The target is cytochrome c from Oceanicaulis.

Target sequence: MKIHLAYGLLSALTLVAISPQYAVAQDDYSDPRIAIDLTQAEQAHVRSRMLDLLSGVQAMTEAAANDDLDWFREVADQLSSTAHDPATRSMQTHMPDGFRQISRSLNRDLASLSELSDETPMGVALDQLAMTLSNCTSCHGSYRVTPSED

Starting minibinder: SRALRRRELFRRIVRKFRQSPLFEELMKLAKDEEEREIYLKIMFLLELALYLYFRIEDDLGGDVSEEDVERIFSRMFDRVLSRFERNLRRDDS

Computed backbone of the complex, before any changes:
């Protein structure tokens, strides 16, 4: 009873208590991102690829912490070289142009990180890594995965 | 809501990293602004990786426990900072 008074105008607790149907409708309208359809296999592949990218970011920050630009570039090279596997290529055939452009930009940025000159200050290398990760936030801000349909 | 729980978990993990006793030691060891900026950039990138991890799990259907997430990222953070500490101490000798 007192919970209703604590929330006043919003009546948020009342809305939560009212109906699952209302909550479902709000979820449908609250996500403006462009839907992309992935099969279960494609979704697992993409998830694994993205987790591998994040593991690479951790390794690059570890290299930076060691002031080791060679190690930093080697990790970037490994990440860039694994972007062209057949499953990724197959999935791309039915993705929107904007999705493919972001994917291409990410791969170019990783290649550029692997090619930093020996004289590059580590602070600059880290700035470029942060800019490379903007591809991730751009994609996740623009696209959503719809449920798998086999 | 799942989003609210994940936001709270994200904030808790970031606070744990930023309050690490190792952070204060590294700031004492840093010789100049360049070394401090490198540490802060590393911190930012690990926090961004954690944020992206939650986005991946939310958008692509992961189910990883709060305890596992905290353990994994605590180890990642500790590895990076310990290596940075060794690097700074090596330069002092």
């Amino acid at each position: 009873m007192k919970i209703h008074l604590a929330y006043g105008l919003l009546s948020a607790l009342t809305l939560v208590a009212i109906s699952p149907q209302y909550a479902v409708a709000q979820d449908d309208y609250s996500d403006p991102r462009i839907a992309i359809d992935l099969t279960q296999a494609e979704q697992a592949h993409v998830r694994s690829r993205m987790l591998d990218l994040l593991s690479g970011v951790q390794a690059m920050t570890e290299a930076a912490a060691n002031d080791d630009l060679d190690w930093f570039r080697e990790v970037a090279d490994q990440l860039s070289s694994t972007a062209h596997d057949p499953a990724t290529r197959s999935m791309q055939t039915h993705m929107p142009d904007g999705f493919r452009q972001i994917s291409r930009s990410l791969n170019r940025d990783l290649a550029s990180l692997s090619e930093l000159s020996d004289e590059t200050p580590m602070g600059v290398a880290l700035d470029q890594l942060a800019m490379t990760l903007s591809n991730c936030t751009s994609c996740h801000g623009s696209y959503r995965v719809t449920p798998s349909e086999d | 809501s799942r989003a609210l729980r994940r936001r709270e978990l994200f904030r808790r993990i970031v606070r744990k990293f930023r309050q690490s006793p190792l952070f204060e030691e590294l700031m004492k060891l840093a010789k100049d602004e360049e070394e401090r900026e490198i540490y802060l950039k590393i911190m930012f990138l690990l926090e961004l990786a954690l944020y992206l991890y939650f986005r991946i799990e939310d958008d692509l259907g992961g189910d990883v426990s709060e305890e596992d997430v905290e353990r994994i990222f605590s180890r990642m953070f500790d590895r990076v900072l310990s290596r940075f500490e060794r690097n700074l101490r090596r330069d002092d000798s």

None of these binders has been made or tested, so every structure and binding effect here is a prediction.

The first mutant carries E57→W and G61→A, and it ranks far worse than the starting design, our initial baseline. The binder's E57 forms a salt bridge with target R47, while G61 sits in a loop near target Q43. Tryptophan gives up the charge and alanine may restrict the loop, but the mutant cannot be placed reliably on the target, so either explanation is a guess.

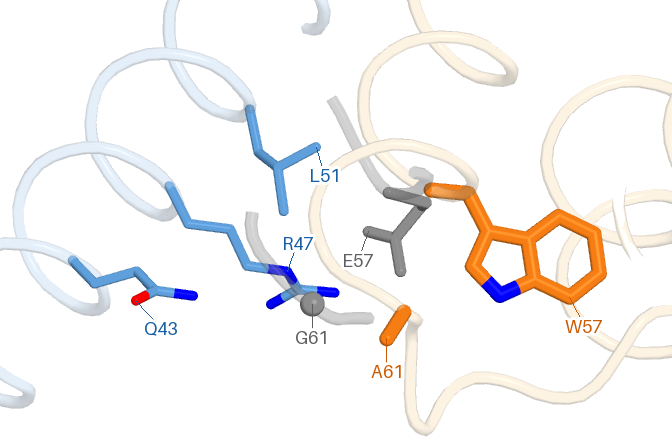
E57→W and G61→A laid onto the earlier pose near target Q43, R47 and L51, with old side chains gray, new ones orange and target residues blue. Here and below, any dashes link polar atoms that lie close in one sampled model; the text counts only contacts that most of the models share.

K41→N, L48→Q and Y53→H, all in helix 3, make a much poorer predicted binder. N41 hydrogen-bonds to target D127 but loses lysine's salt bridge there and its bond to the target's G123 backbone. Q48 still lies against target L133, and H53 moves from target L51 to L54. These more polar side chains probably suit a surface of leucines badly.

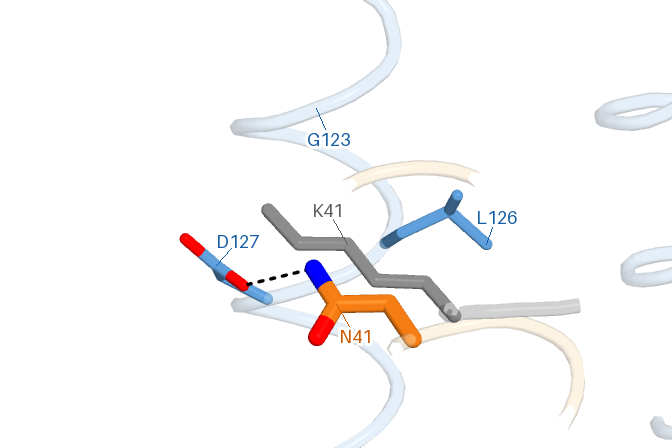
K41→N beside target G123, L126 and D127.

With A49→G and R79→E, the design ranks worse. In helix 4, R79's salt bridge with target E62 becomes a close encounter between two negative charges, and the binder shifts. Repulsion is a likely cost. Position 49 only grazes target L54 either way, though glycine could also destabilize helix 3.

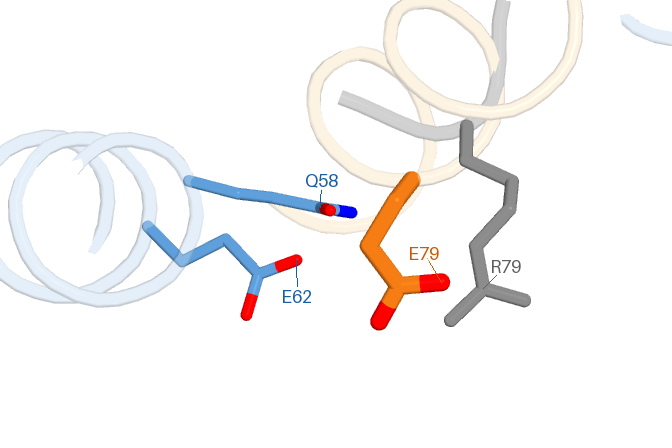
R79→E near target Q58 and E62, with the old binder laid onto the new pose.

Combining I42→L, R55→D and L60→F is predicted to be very damaging. In the baseline, I42 rests on target A64, A65 and L126, R55 hydrogen-bonds to the target's H140 backbone, and L60 nestles among target Q43, V46, R47, M50 and V145. Aspartate at 55 might look a good match for nearby target R33, but no dependable complex emerges to show what goes astray.

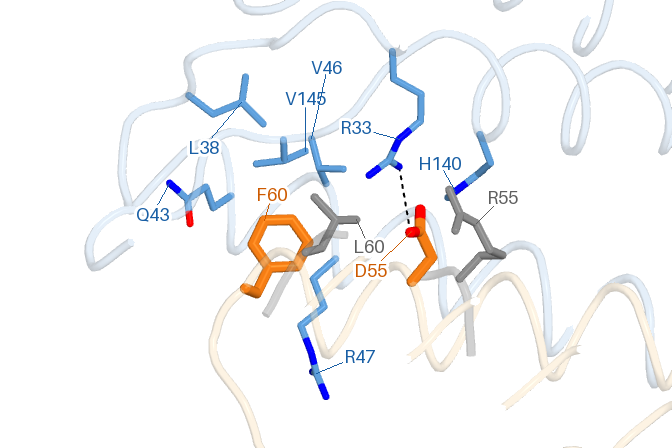
L60→F and R55→D among target R33, V46, R47, H140 and V145.

F44→Y, A49→I and L60→F together give a better predicted binder. Where alanine only skims target L54, I49 reaches target V57 and Q58, plausibly filling spare room beside helix 3 with nonpolar bulk. F60 keeps most of leucine's neighbors but loses target M50 and a backbone hydrogen bond to target Q43. Position 44 remains at the fringe of target A130. The new packing at 49 is an appealing explanation, though nothing isolates it. All three substitutions enter the baseline.

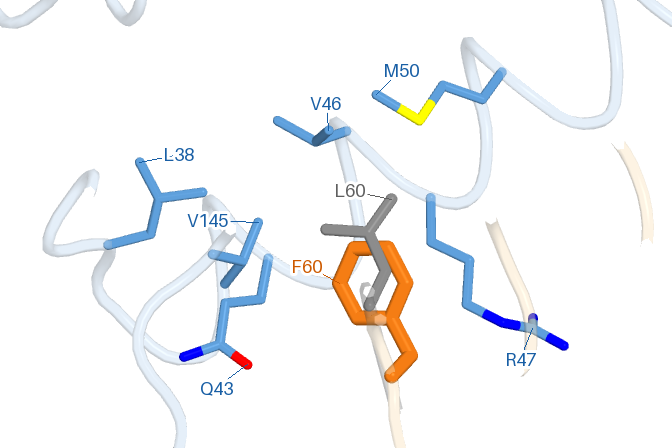
L60→F surrounded by target L38, Q43, V46, R47, M50 and V145.

The next mutant, Y44→F with R86→K and N87→E, ranks worse than this new baseline. Removing the hydroxyl leaves position 44's faint contact with target A130 much as it was. In helix 4, however, N87 leans on target N66 and R86 brushes it, and neither replacement holds a lasting contact. The binder also shifts, separating its I42 from target A64 and its L45 from target T61, so the cost may be spread out.

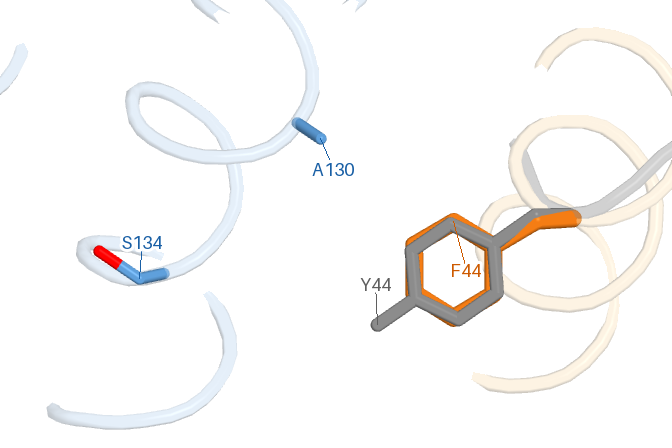
Y44→F next to target A130 and S134.

I56→Y paired with N87→K is predicted to be highly damaging. The binder's I56 fits against a hydrophobic patch of target M50, L51 and L54. Tyrosine trades L54 for target R47, hydrogen-bonding to its backbone, while the salt bridge from binder E57 to that arginine disappears. K87 loses touch with target N66. The ring may be too bulky for this patch, even with a new hydrogen bond to offer.

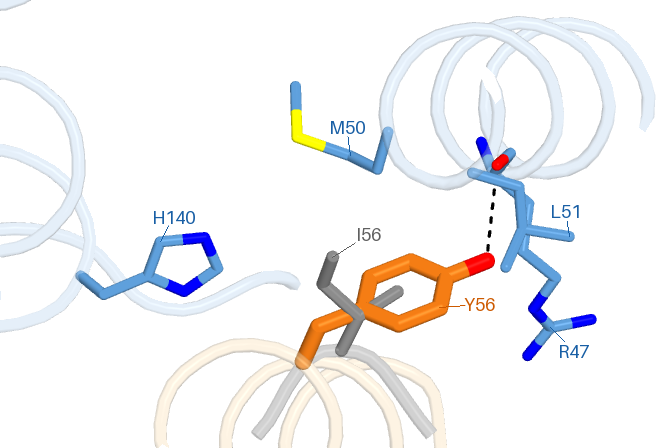
I56→Y near target R47, M50 and L51, with the old binder laid onto the new pose.

A mutant with L48→F and E57→D ranks far worse. F48 keeps target L133 and adds target C136, but D57, one carbon shorter than glutamate, no longer reaches target R47. The binder moves, and its R83 comes off target W71. Either the larger ring or the shorter acid could be unsettling the fit.

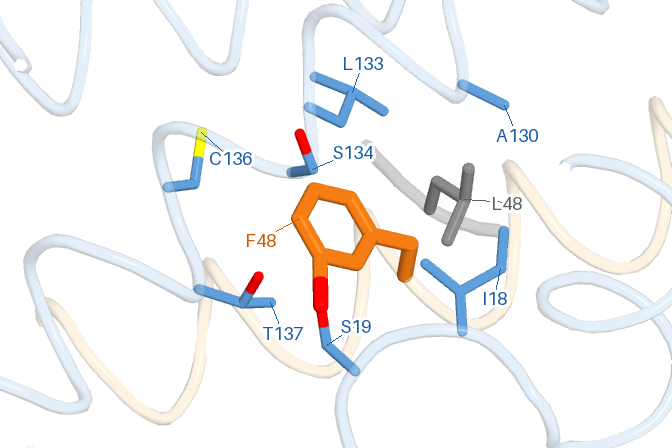
L48→F facing target A130, L133, C136 and T137.

L52→S and F60→G yield a far poorer predicted binder. In the baseline, L52 covers target L54, C136 and T137, and F60 occupies the site around target V46 and V145. The mutant has no trustworthy placement, as might be expected when two large nonpolar side chains are stripped from the binding face.

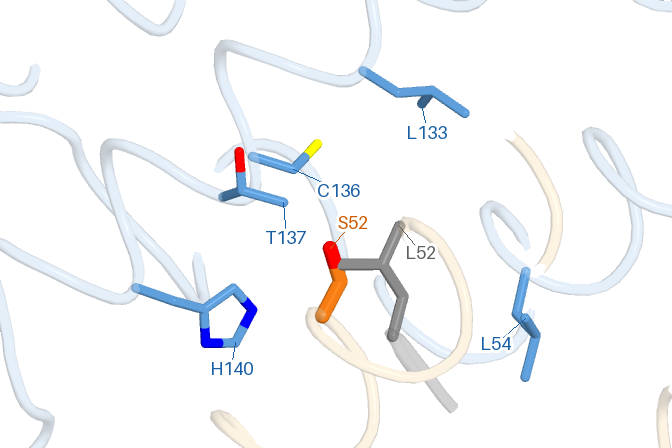
L52→S amid target L54, L133, C136, T137 and H140.

Introducing I42→W, F60→W and R79→K also makes the design rank far worse. The baseline's I42 sits against target A64, A65 and L126, and tryptophan may be too large there or in F60's site by target V46. Lysine retains the charge that pairs R79 with target E62, but with less reach. The modelled complex is too uncertain to separate these possibilities.

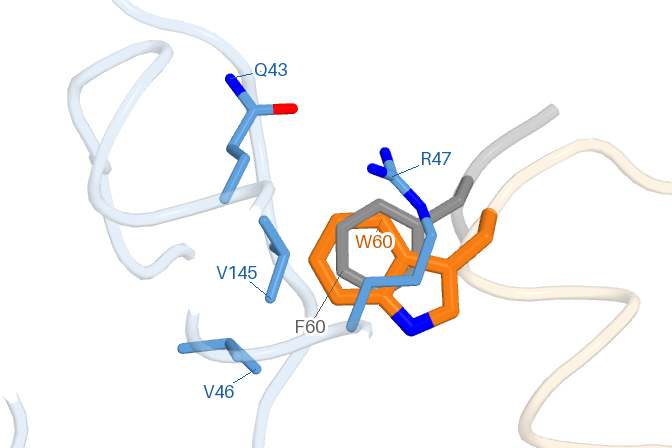
F60→W beside target Q43, V46, R47 and V145.

The set I38→Y, L48→I and Y53→H is predicted to be strongly damaging. Y38 turns glancing contacts with target M122, G123 and L126 into real packing and hydrogen-bonds to the target's A64 backbone. I48 stays on target L133, while H53 again swaps target L51 for L54. But the binder shifts, and its K41, I42 and L45 lose target L126, A64 and T61, respectively. A local gain seems to be outweighed by losses along the helix.

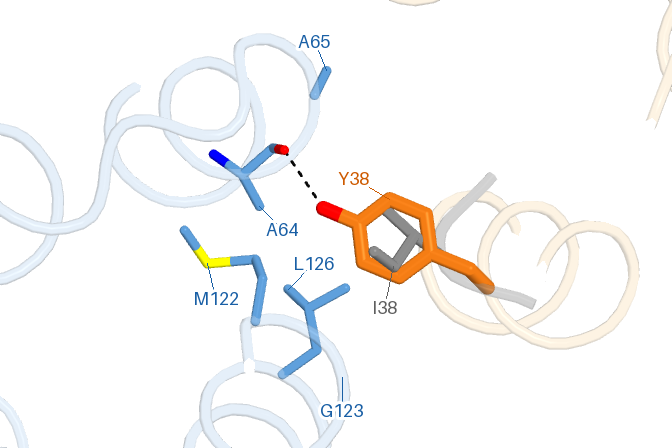
I38→Y with target A64, A65, M122, G123 and L126.

K41→V, M76→E and V80→H produce a much poorer predicted binder. Valine can make neither lysine's salt bridge to target D127 nor its hydrogen bond to target G123, and it merely brushes target L126. In helix 4, E76 gives up methionine's packing against target Q58, and position 80 stays in marginal contact. The binder changes position, perhaps because both helices lose a hold.

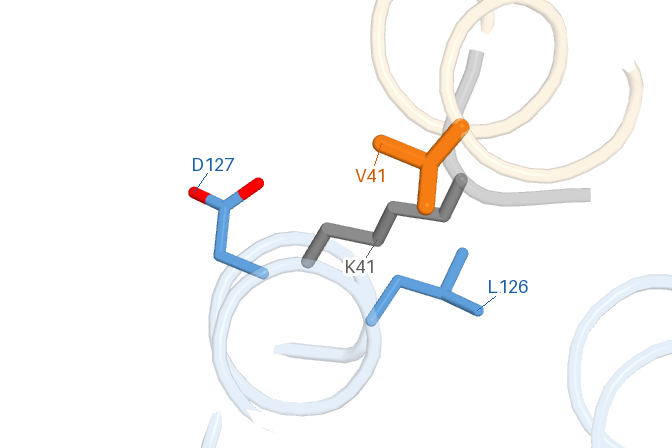
K41→V near target L126 and D127, with the old binder laid onto the new pose.

Two charge reversals, D59→K and R79→E, rank far worse together. They remove the salt bridges to target R33 and E62, respectively. K59 does find target H140, V145 and the backbone of Y143, but it brings a positive charge close to R33. The new contacts apparently cannot make up for the lost charge pairing.

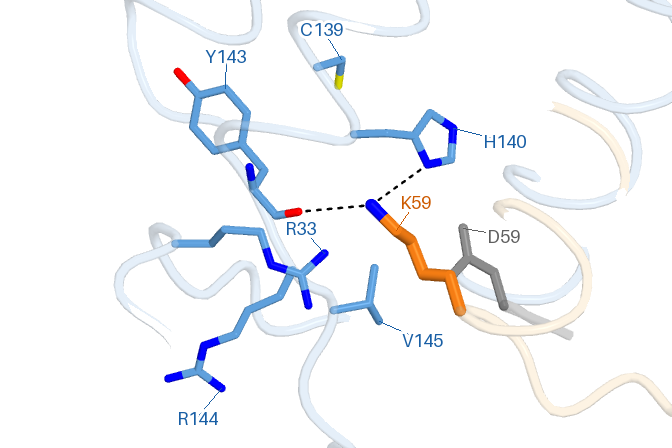
D59→K near target R33, H140, Y143 and V145, with the old binder laid onto the new pose.

E57→M with F60→L is predicted to be advantageous. M57 replaces the salt bridge to target R47 with packing, which arginine's long carbon chain can support. L60 regains target M50 and makes a backbone hydrogen bond to R47, while letting go of target Q43 and V145. Elsewhere, binder R79 gains a hydrogen bond to target Q58, although binder I42 and L45 lose some packing. Position 57 evidently need not be charged, provided perhaps that it still fits against R47. Both substitutions join the baseline, and they share the credit.

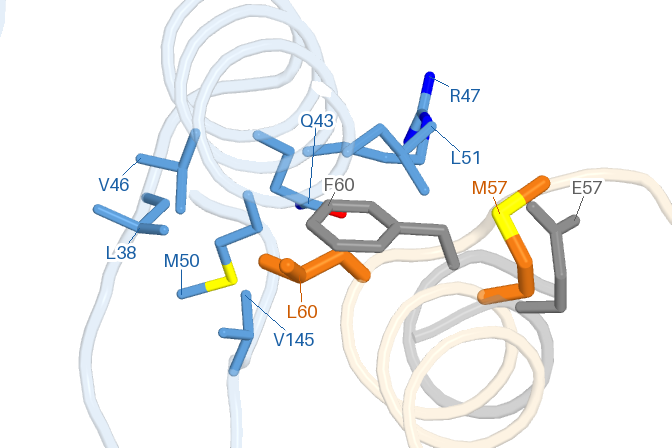
F60→L and E57→M around target Q43, V46, R47, M50 and V145.

L60→F, G62→I and F84→Y make a poorer predicted binder. F60 adds target Q43 and V145 to leucine's packing partners but loses the backbone hydrogen bond to target R47. Binder M57 also loses its packing with R47, as does binder D59 with target H140. Loop position 62 still only grazes R47, and Y84 rests on target A65 as before. The ring at 60 may disturb its neighbors in this setting, although it appeared in an earlier improvement and the other two substitutions could be responsible.

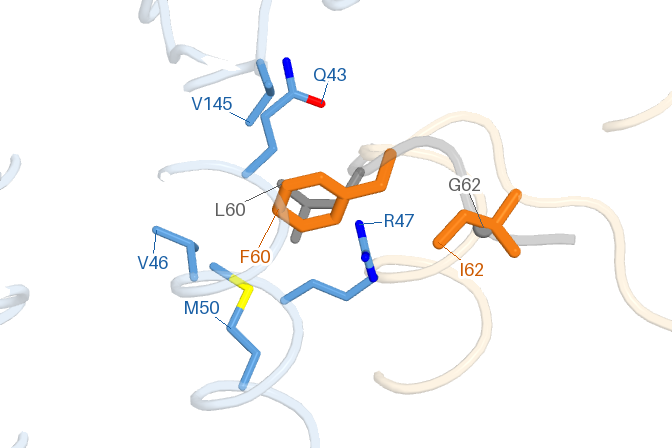
L60→F and G62→I near target Q43, V46, R47, M50 and V145, with the old binder laid onto the new pose.

The best design overall is the baseline reached through E57→M and F60→L. It differs from the start by F44→Y, A49→I and E57→M, ranks far better than the starting design, and has a confidently predicted interface.

Final sequence: SRALRRRELFRRIVRKFRQSPLFEELMKLAKDEEEREIYLKIMYLLELILYLYFRIMDDLGGDVSEEDVERIFSRMFDRVLSRFERNLRRDDS

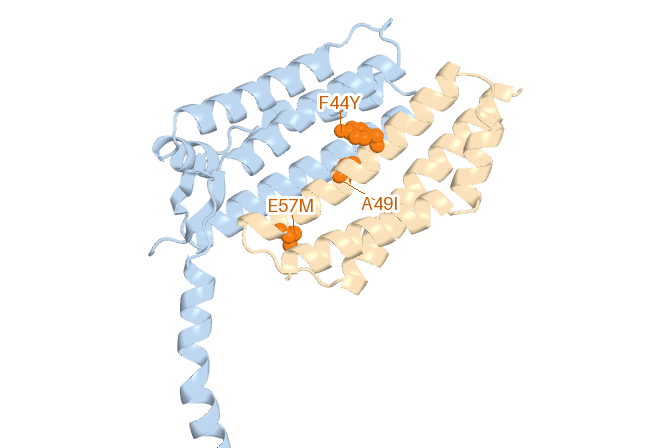
The final complex, with the target pale blue, the binder pale orange and the side chains changed from the start as orange spheres.

For this target, the predictions favor a nonpolar stripe along binder helix 3, built mostly from medium-sized side chains. I42, L45 and L48 cover target A65 and the stretch from L126 to L133. I49 meets target V57 and Q58, while L52, I56, M57 and L60 cover target L54, M50, R47 and V46. Tyrosines at 44 and 53 rest on target A130 and L51.

Around that stripe, they favor complementary charges: binder K41 with target D127, binder D59 with target R33, and binder R79 and R83 with target E62. Helix 4 adds packing from M76, F84 and N87 onto target Q58, A65 and N66.

Every mutant combines substitutions, so the cautions are inferences. The predictions argue against reversing those charges, putting small or polar residues at 48, 52 or 60, and crowding the interface with aromatic rings at 42, 48 or 56 or with tryptophan at 57 or 60. They favor side chains that fill available space while leaving the surrounding contacts largely intact.